# Mutating a nanobody against an archaeal DUF5615 domain-containing protein

Target sequence: MKFKIDENLPFILKKLIEKEGNFEVDSVYYEGLAGITDIRLLEVCFKEKRILITLDTDFITTDQSHYGIIILRSRKQGKNAIRALFTDFLNNFTLEESKKKITIIEPTQIRIRND

Starting nanobody: EVQLVESGGGLVQPGGSLRLSCAASGRLPSDTDKAWYRQAPGKGRELVAGIALYDRTKYADSVKGRFTISRDNAKNTLYLQMNSLRPEDTAVYYCAASRMITVTGLSFNEEYMDYWGQGTLVTVSS

Co-folded model of the target and the binder:
């Protein structure tokens, strides 16, 4: 399975994903895609068969084709808060469960839209 | 197109009971979040009761022990049984449904509700 981390996410998420298995992870920042629009980013992820990981809640209502979207919603924007949120998700869910779904991860709840 | 239609509202004396129904048409998965909200005159809309995956439920403190949310997935229908009604329960009651499934937690935020009925008036008066 393949993932793409949005430019505003801490790089530690790549390491956390790689520890879960033999997953390929790239990054909007390291591929020179900084400033890419949401529509274009999701197009790239879909064509590459990558699950997008993002902070952008605009994706919650998308009807655009995707291979999976994980949205991290934290009230606190710090690198440590985002890491903790994602770590807690990985302790209770497999990354395979996010394929072709919109998964919203919040401090006290996880929501899924099956697409 | 999903449509939600409430029924069962009306005038009732304090201490009485009503059962609200919400029939869904169109494609609404049975495992997504459903809820009842209410809005009293001059007040904001508030959660009354919600039901999530595996029939996990949440109630506003003001209705606990008196109201029961339930659903019949075969009929695609949501219910609110209201017992021991009080004048302060007077409001327009709205059925709401989400495209989301809450897997852990139980908050039922309005922002995640995709479909809303037109509402049914419940009046509790002597």
């Amino acid at each position: 399975m393949k993932f793409k981390i949005d430019e505003n996410l801490p790089f530690i998420l790549k390491k956390l994903i790689e520890k879960e298995g033999n997953f390929e992870v790239d990054s909007v920042y390291y591929e020179g895609l900084a400033g890419i629009t949401d529509i274009r980013l999701l197009e790239v992820c879909f064509k590459e068969k990558r699950i997008l990981i993002t902070l952008d809640t605009d994706f919650i209502t998308t009807d655009q084709s995707h291979y999976g979207i994980i949205i991290l919603r934290s009230r606190k924007q710090g690198k440590n808060a985002i890491r903790a949120l994602f770590t807690d998700f990985l302790n209770n869910f497999t990354l395979e469960e996010s394929k072709k779904k919109i998964t919203i991860i919040e401090p006290t709840q996880i929501r899924i839209r099956n697409d | 197109e999903v449509q939600l239609v409430e029924s069962g509202g009306g005038l009732v004396q304090p201490g009485g009971s009503l059962r609200l129904s919400c029939a869904a048409s169109g494609r609404l998965p049975s495992d997504t979040d459903k809820a009842w909200y209410r809005q009293a005159p001059g007040k904001g809309r508030e959660l009354v009761a919600g039901i999530a995956l595996y029939d996990r439920t949440k109630y506003a403190d003001s209705v606990k022990g008196r109201f029961t949310i339930s659903r019949d997935n075969a009929k695609n229908t949501l219910y609110l049984q209201m017992n021991s009604l009080r004048p302060e329960d007077t409001a327009v009651y709205y059925c709401a449904a989400s495209r989301m499934i809450t897997v852990t937690g139980l908050s039922f935020n309005e922002e995640y509700m995709d479909y809303w009925g037109q509402g049914t008036l419940v009046t509790v008066s002597s």

The site spans target strand residues I110 to N114 and neighbours including I60, D63, R73, F93 and Q109. The nanobody's CDR3 loop pairs with that strand through the backbones of I101, V103 and T104, while its M100 and Y112 side chains rest on the surface alongside.

Numbering runs sequentially along each chain, and residues belong to the binder unless marked as the target's. All structures and outcomes here are computed, and none has been checked by experiment. Each mutant is built on and compared with the incumbent, the best design so far.

## G105R and S107N

Problem: What happens when two small CDR3 residues grow together?

Solution: The pair is predicted to diminish binding sharply. Originally G105 grazes target T108 and Q109, and S107 hydrogen-bonds to target Q109 and R111. The mutant cannot be placed reliably, so neither mutation can be singled out.

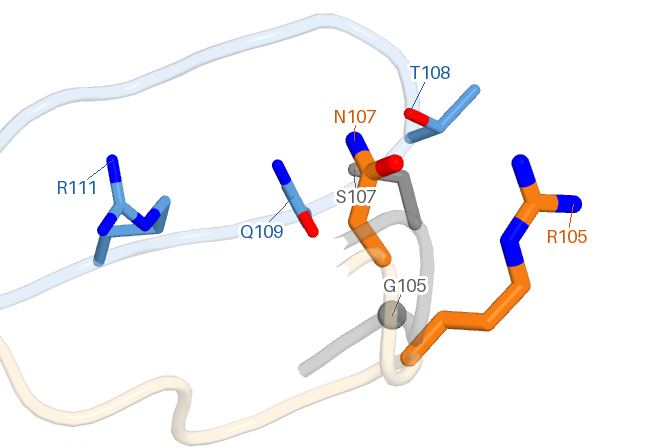
G105R and S107N near target T108, Q109 and R111, with old side chains gray, new ones orange and target residues blue. Throughout, dashed lines are the polar contacts of just the one model drawn; the text goes by what most predictions agree on, which may be fewer bonds.

## L106R and N109S

Problem: Does changing these two loop residues matter?

Solution: Predicted binding holds about level, and the incumbent stays. Either residue at 106 only brushes target Q109, while serine gives up N109's faint contact with target R111. Losses elsewhere, including D33's salt bridge to that arginine, appear tolerable.

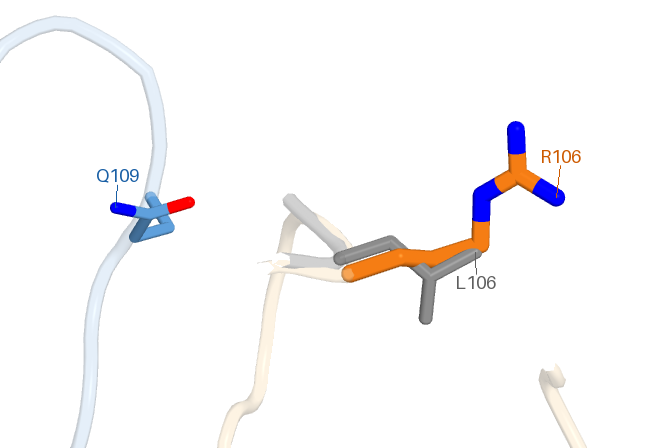
L106R beside target Q109.

## I101F

Problem: How does an aromatic ring fare at 101?

Solution: The mutant is less likely to bind, by the model. Phenylalanine keeps the backbone hydrogen bond to target I112 and adds packing against target I112 and N114, so the contacts leave the setback unexplained.

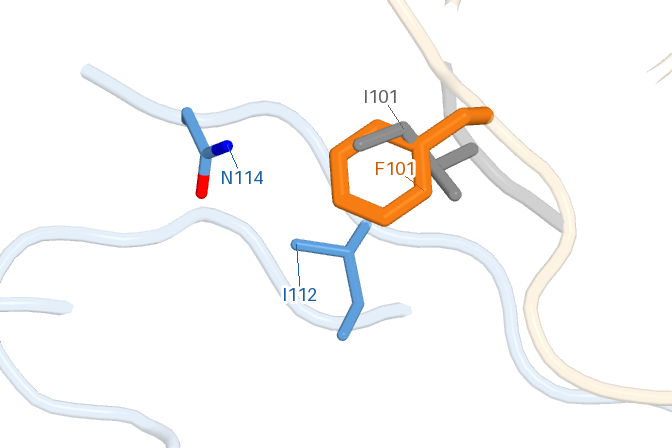
I101F with target I112 and N114.

## V103F

Problem: And the same ring at 103?

Solution: It is predicted to diminish binding. Like valine, it lies against target F93 and I112, but neighbouring T104 loses its backbone bond to target I110. The bulk may disturb the strand pairing.

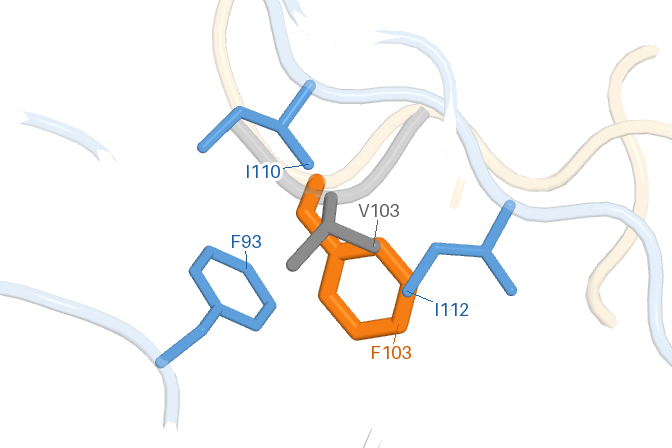
V103F among target F93, I110 and I112.

## N109D

Problem: What does a negative charge do at 109?

Solution: N109D is predicted to boost binding and is carried forward. Asparagine hardly reaches target R111, whereas aspartate forms a salt bridge with it. That attraction seems to outweigh both the nearby negative charge of target E106 and the loss of D33's bridge.

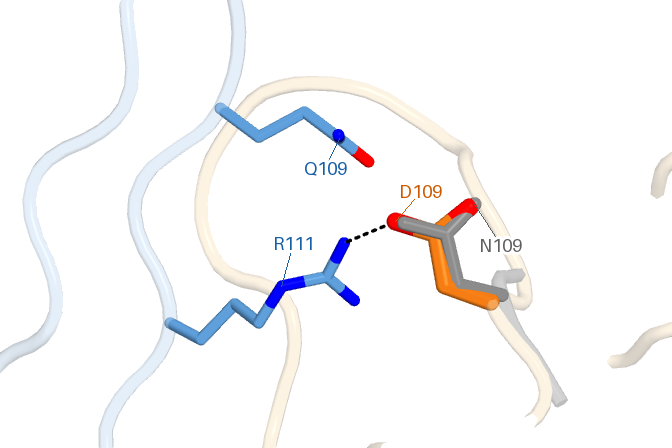
N109D near target Q109 and R111.

## G105H

Problem: What follows when histidine replaces the glycine?

Solution: By the model, binding becomes far less likely. Histidine still only skims target T108 and Q109, while T104 loses its packing with target F93 and its backbone bond to target I110. Glycine probably permits a loop shape that larger residues resist.

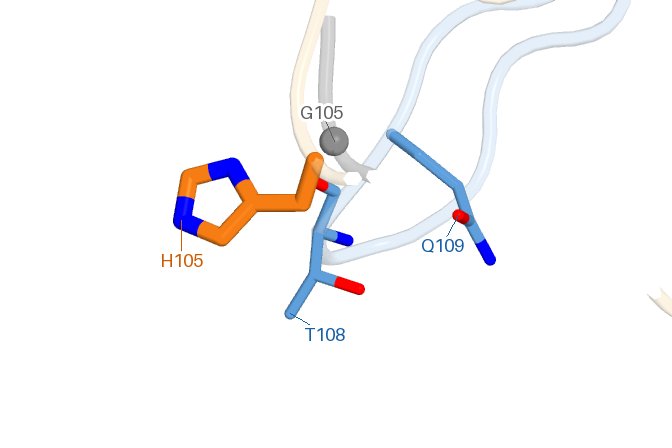
G105H beside target T108 and Q109.

## S107E

Problem: How does glutamate compare with serine at 107?

Solution: Predicted binding is essentially unchanged, so serine stays. The backbone hydrogen bonds persist, while a side-chain bond to target Q109 gives way to packing, apparently an even trade.

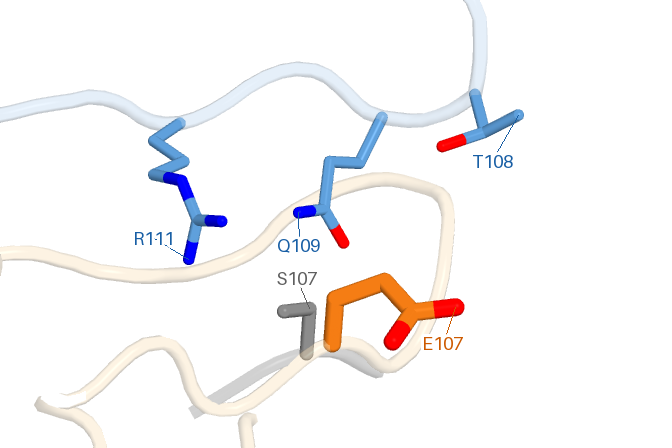
S107E with target T108, Q109 and R111.

## V103Y

Problem: Does tyrosine suit position 103?

Solution: The model makes this mutant less likely to bind. Tyrosine retains valine's contacts, but T104 lets go of target F93 and loses its backbone bond to target I110. Both aromatic replacements break that bond, suggesting limited room.

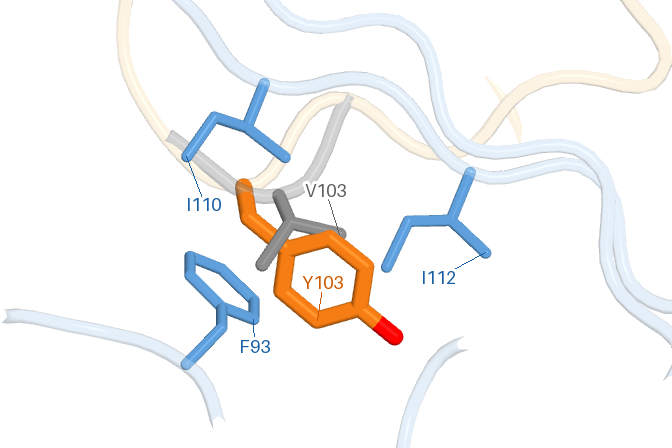
V103Y among target F93, I110 and I112.

## D31N and M100F

Problem: What comes of neutralizing a CDR1 aspartate while putting a ring at 100?

Solution: Together they are predicted to boost binding, and both enter the incumbent. Phenylalanine keeps methionine's contacts with target I104, R111 and R113 and adds target I60, I102 and I112. Residue 31 makes no lasting contact in either form. Better filling of the isoleucine-rich patch is a plausible cause, though neither mutation is tested alone.

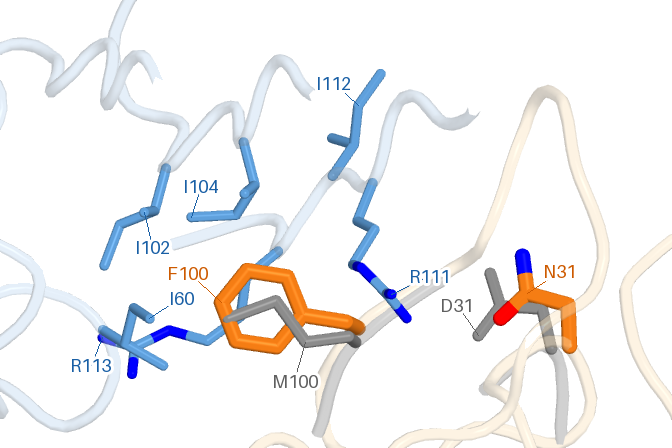
D31N and M100F, with target I60, I102, I104 and R111 to R113.

## R99E and D109N

Problem: Suppose the charge at 99 flips and 109 reverts to asparagine?

Solution: The combination is predicted to diminish binding. Residue 99 swaps a salt bridge with target D63 for one with target R113, while 109 loses its bridge to target R111. The bridge from E111 to target R73 also goes, so the cause may be shared.

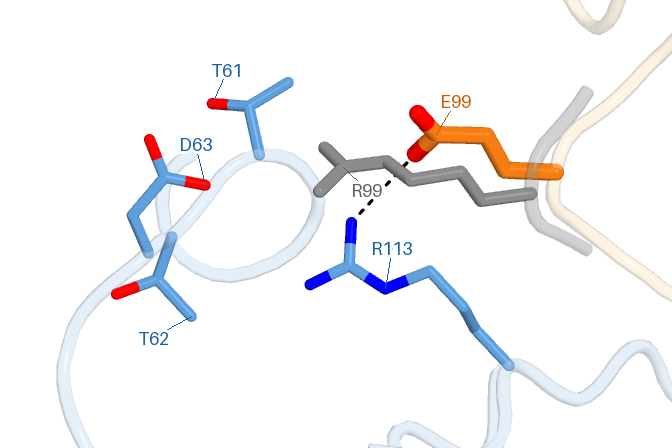
R99E near target D63 and R113.

## R99N

Problem: What if 99 simply becomes neutral?

Solution: Binding is less likely, by the model. Asparagine still touches target R113 and removes the like-charge pairing there, but forfeits the bridge to target D63. That bridge appears worth more than the repulsion costs.

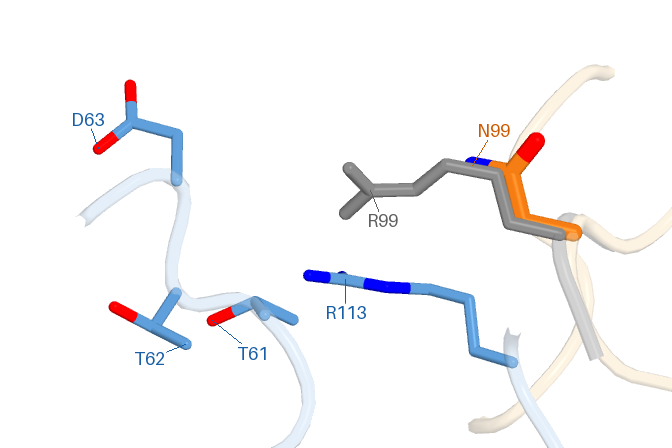
R99N near target D63 and R113.

## T104A

Problem: What does trimming T104 to alanine do?

Solution: It leaves predicted binding much the same, and threonine stays. Alanine keeps the backbone bond to target I110 and replaces the side-chain hydrogen bond with packing there. The hydroxyl seems dispensable.

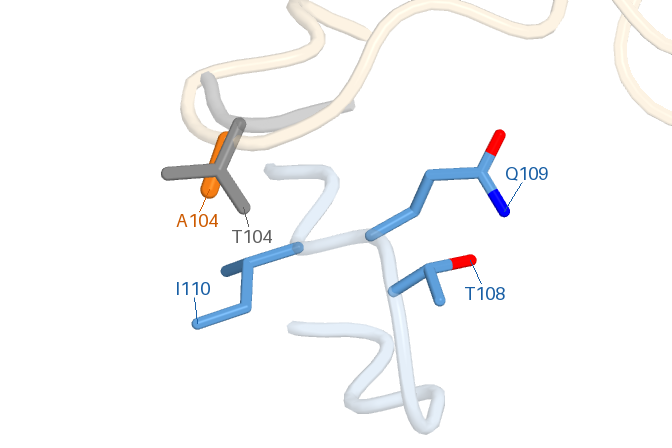
T104A beside target T108, Q109 and I110.

## T102Y

Problem: How does tyrosine fare at 102?

Solution: T102Y is predicted to diminish binding greatly. The incumbent's threonine lightly touches target I110 and R111. Tyrosine leans on that arginine, and S107 loses its backbone bond to target Q109. Crowding is possible, but these changes hardly explain so large a drop.

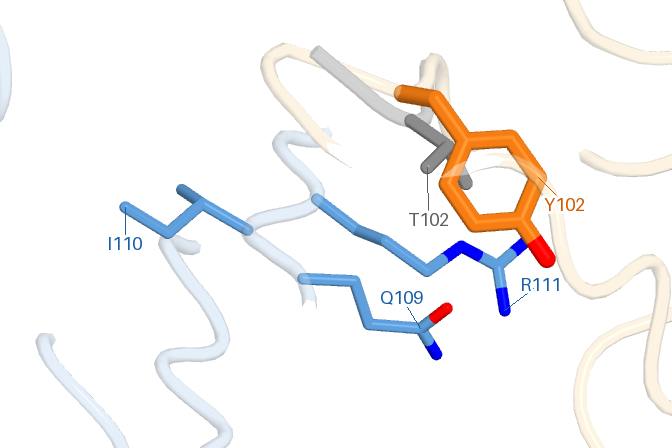
T102Y with target Q109, I110 and R111.

## S107P

Problem: What is the effect of proline at 107?

Solution: The model rates this mutant less likely to bind. Serine's hydrogen bonds to target Q109 and R111 give way to packing alone. Since the tolerated glutamate keeps its backbone bonds, proline's constrained backbone, which lacks an amide hydrogen, may be responsible.

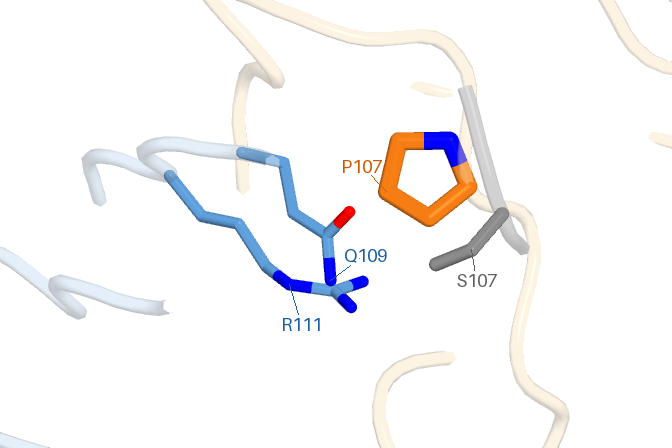
S107P beside target Q109 and R111.

## T104I

Problem: How does isoleucine compare with threonine at 104?

Solution: It is predicted to boost binding and is kept. The backbone bond to target I110 survives, and the hydroxyl's bond is replaced by packing against target F93 and I110. A backbone bond to target Q109 also shifts from S107 to L106. Reaching the target's aromatic ring, which alanine does not, may supply the gain.

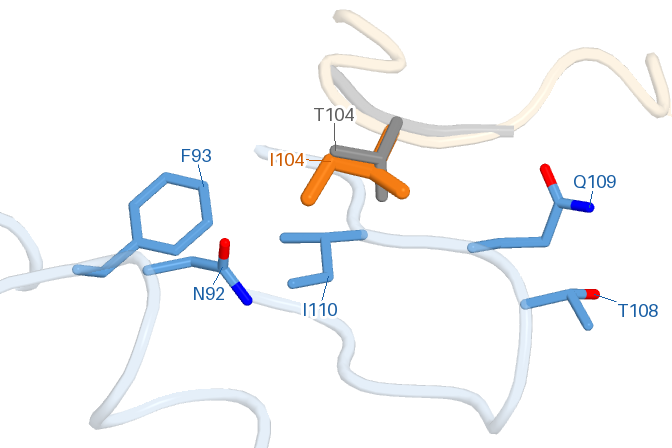
T104I with target F93, Q109 and I110.

## D31N, M100F, T104I and N109D together

The best design overall carries these four mutations and is, by the model, far more likely to bind than the starting nanobody, with a confidently predicted interface.

Final sequence: EVQLVESGGGLVQPGGSLRLSCAASGRLPSNTDKAWYRQAPGKGRELVAGIALYDRTKYADSVKGRFTISRDNAKNTLYLQMNSLRPEDTAVYYCAASRFITVIGLSFDEEYMDYWGQGTLVTVSS

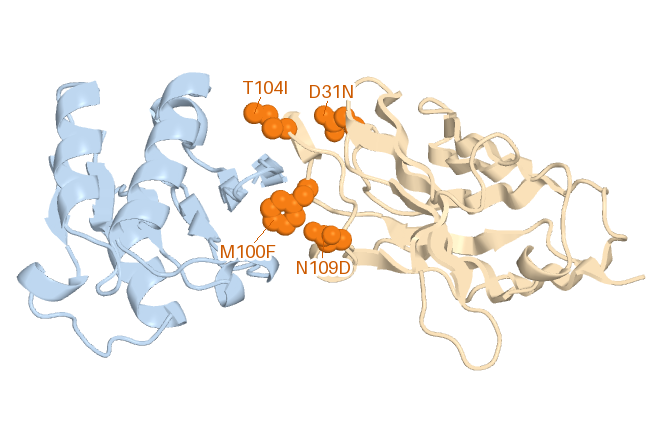
The final complex, with the target pale blue, the binder pale orange and mutated side chains as orange spheres.

## What this target wants

The predictions favor a CDR3 whose backbone at 101, 103 and 104 pairs with target I112 and I110. Hydrophobic side chains should match the space available: phenylalanine at 100 over the isoleucine patch, compact valine at 103, and isoleucine at 104 reaching target F93.

Around this core, they favor R99 facing target D63 and D109 facing target R111. E111 and Y112 also engage target R73, though neither is varied, and 107 accepts serine or glutamate.

The predictions argue against aromatic rings at 101, 102 and 103, proline at 107, removing the positive charge at 99, and bulky replacements for G105.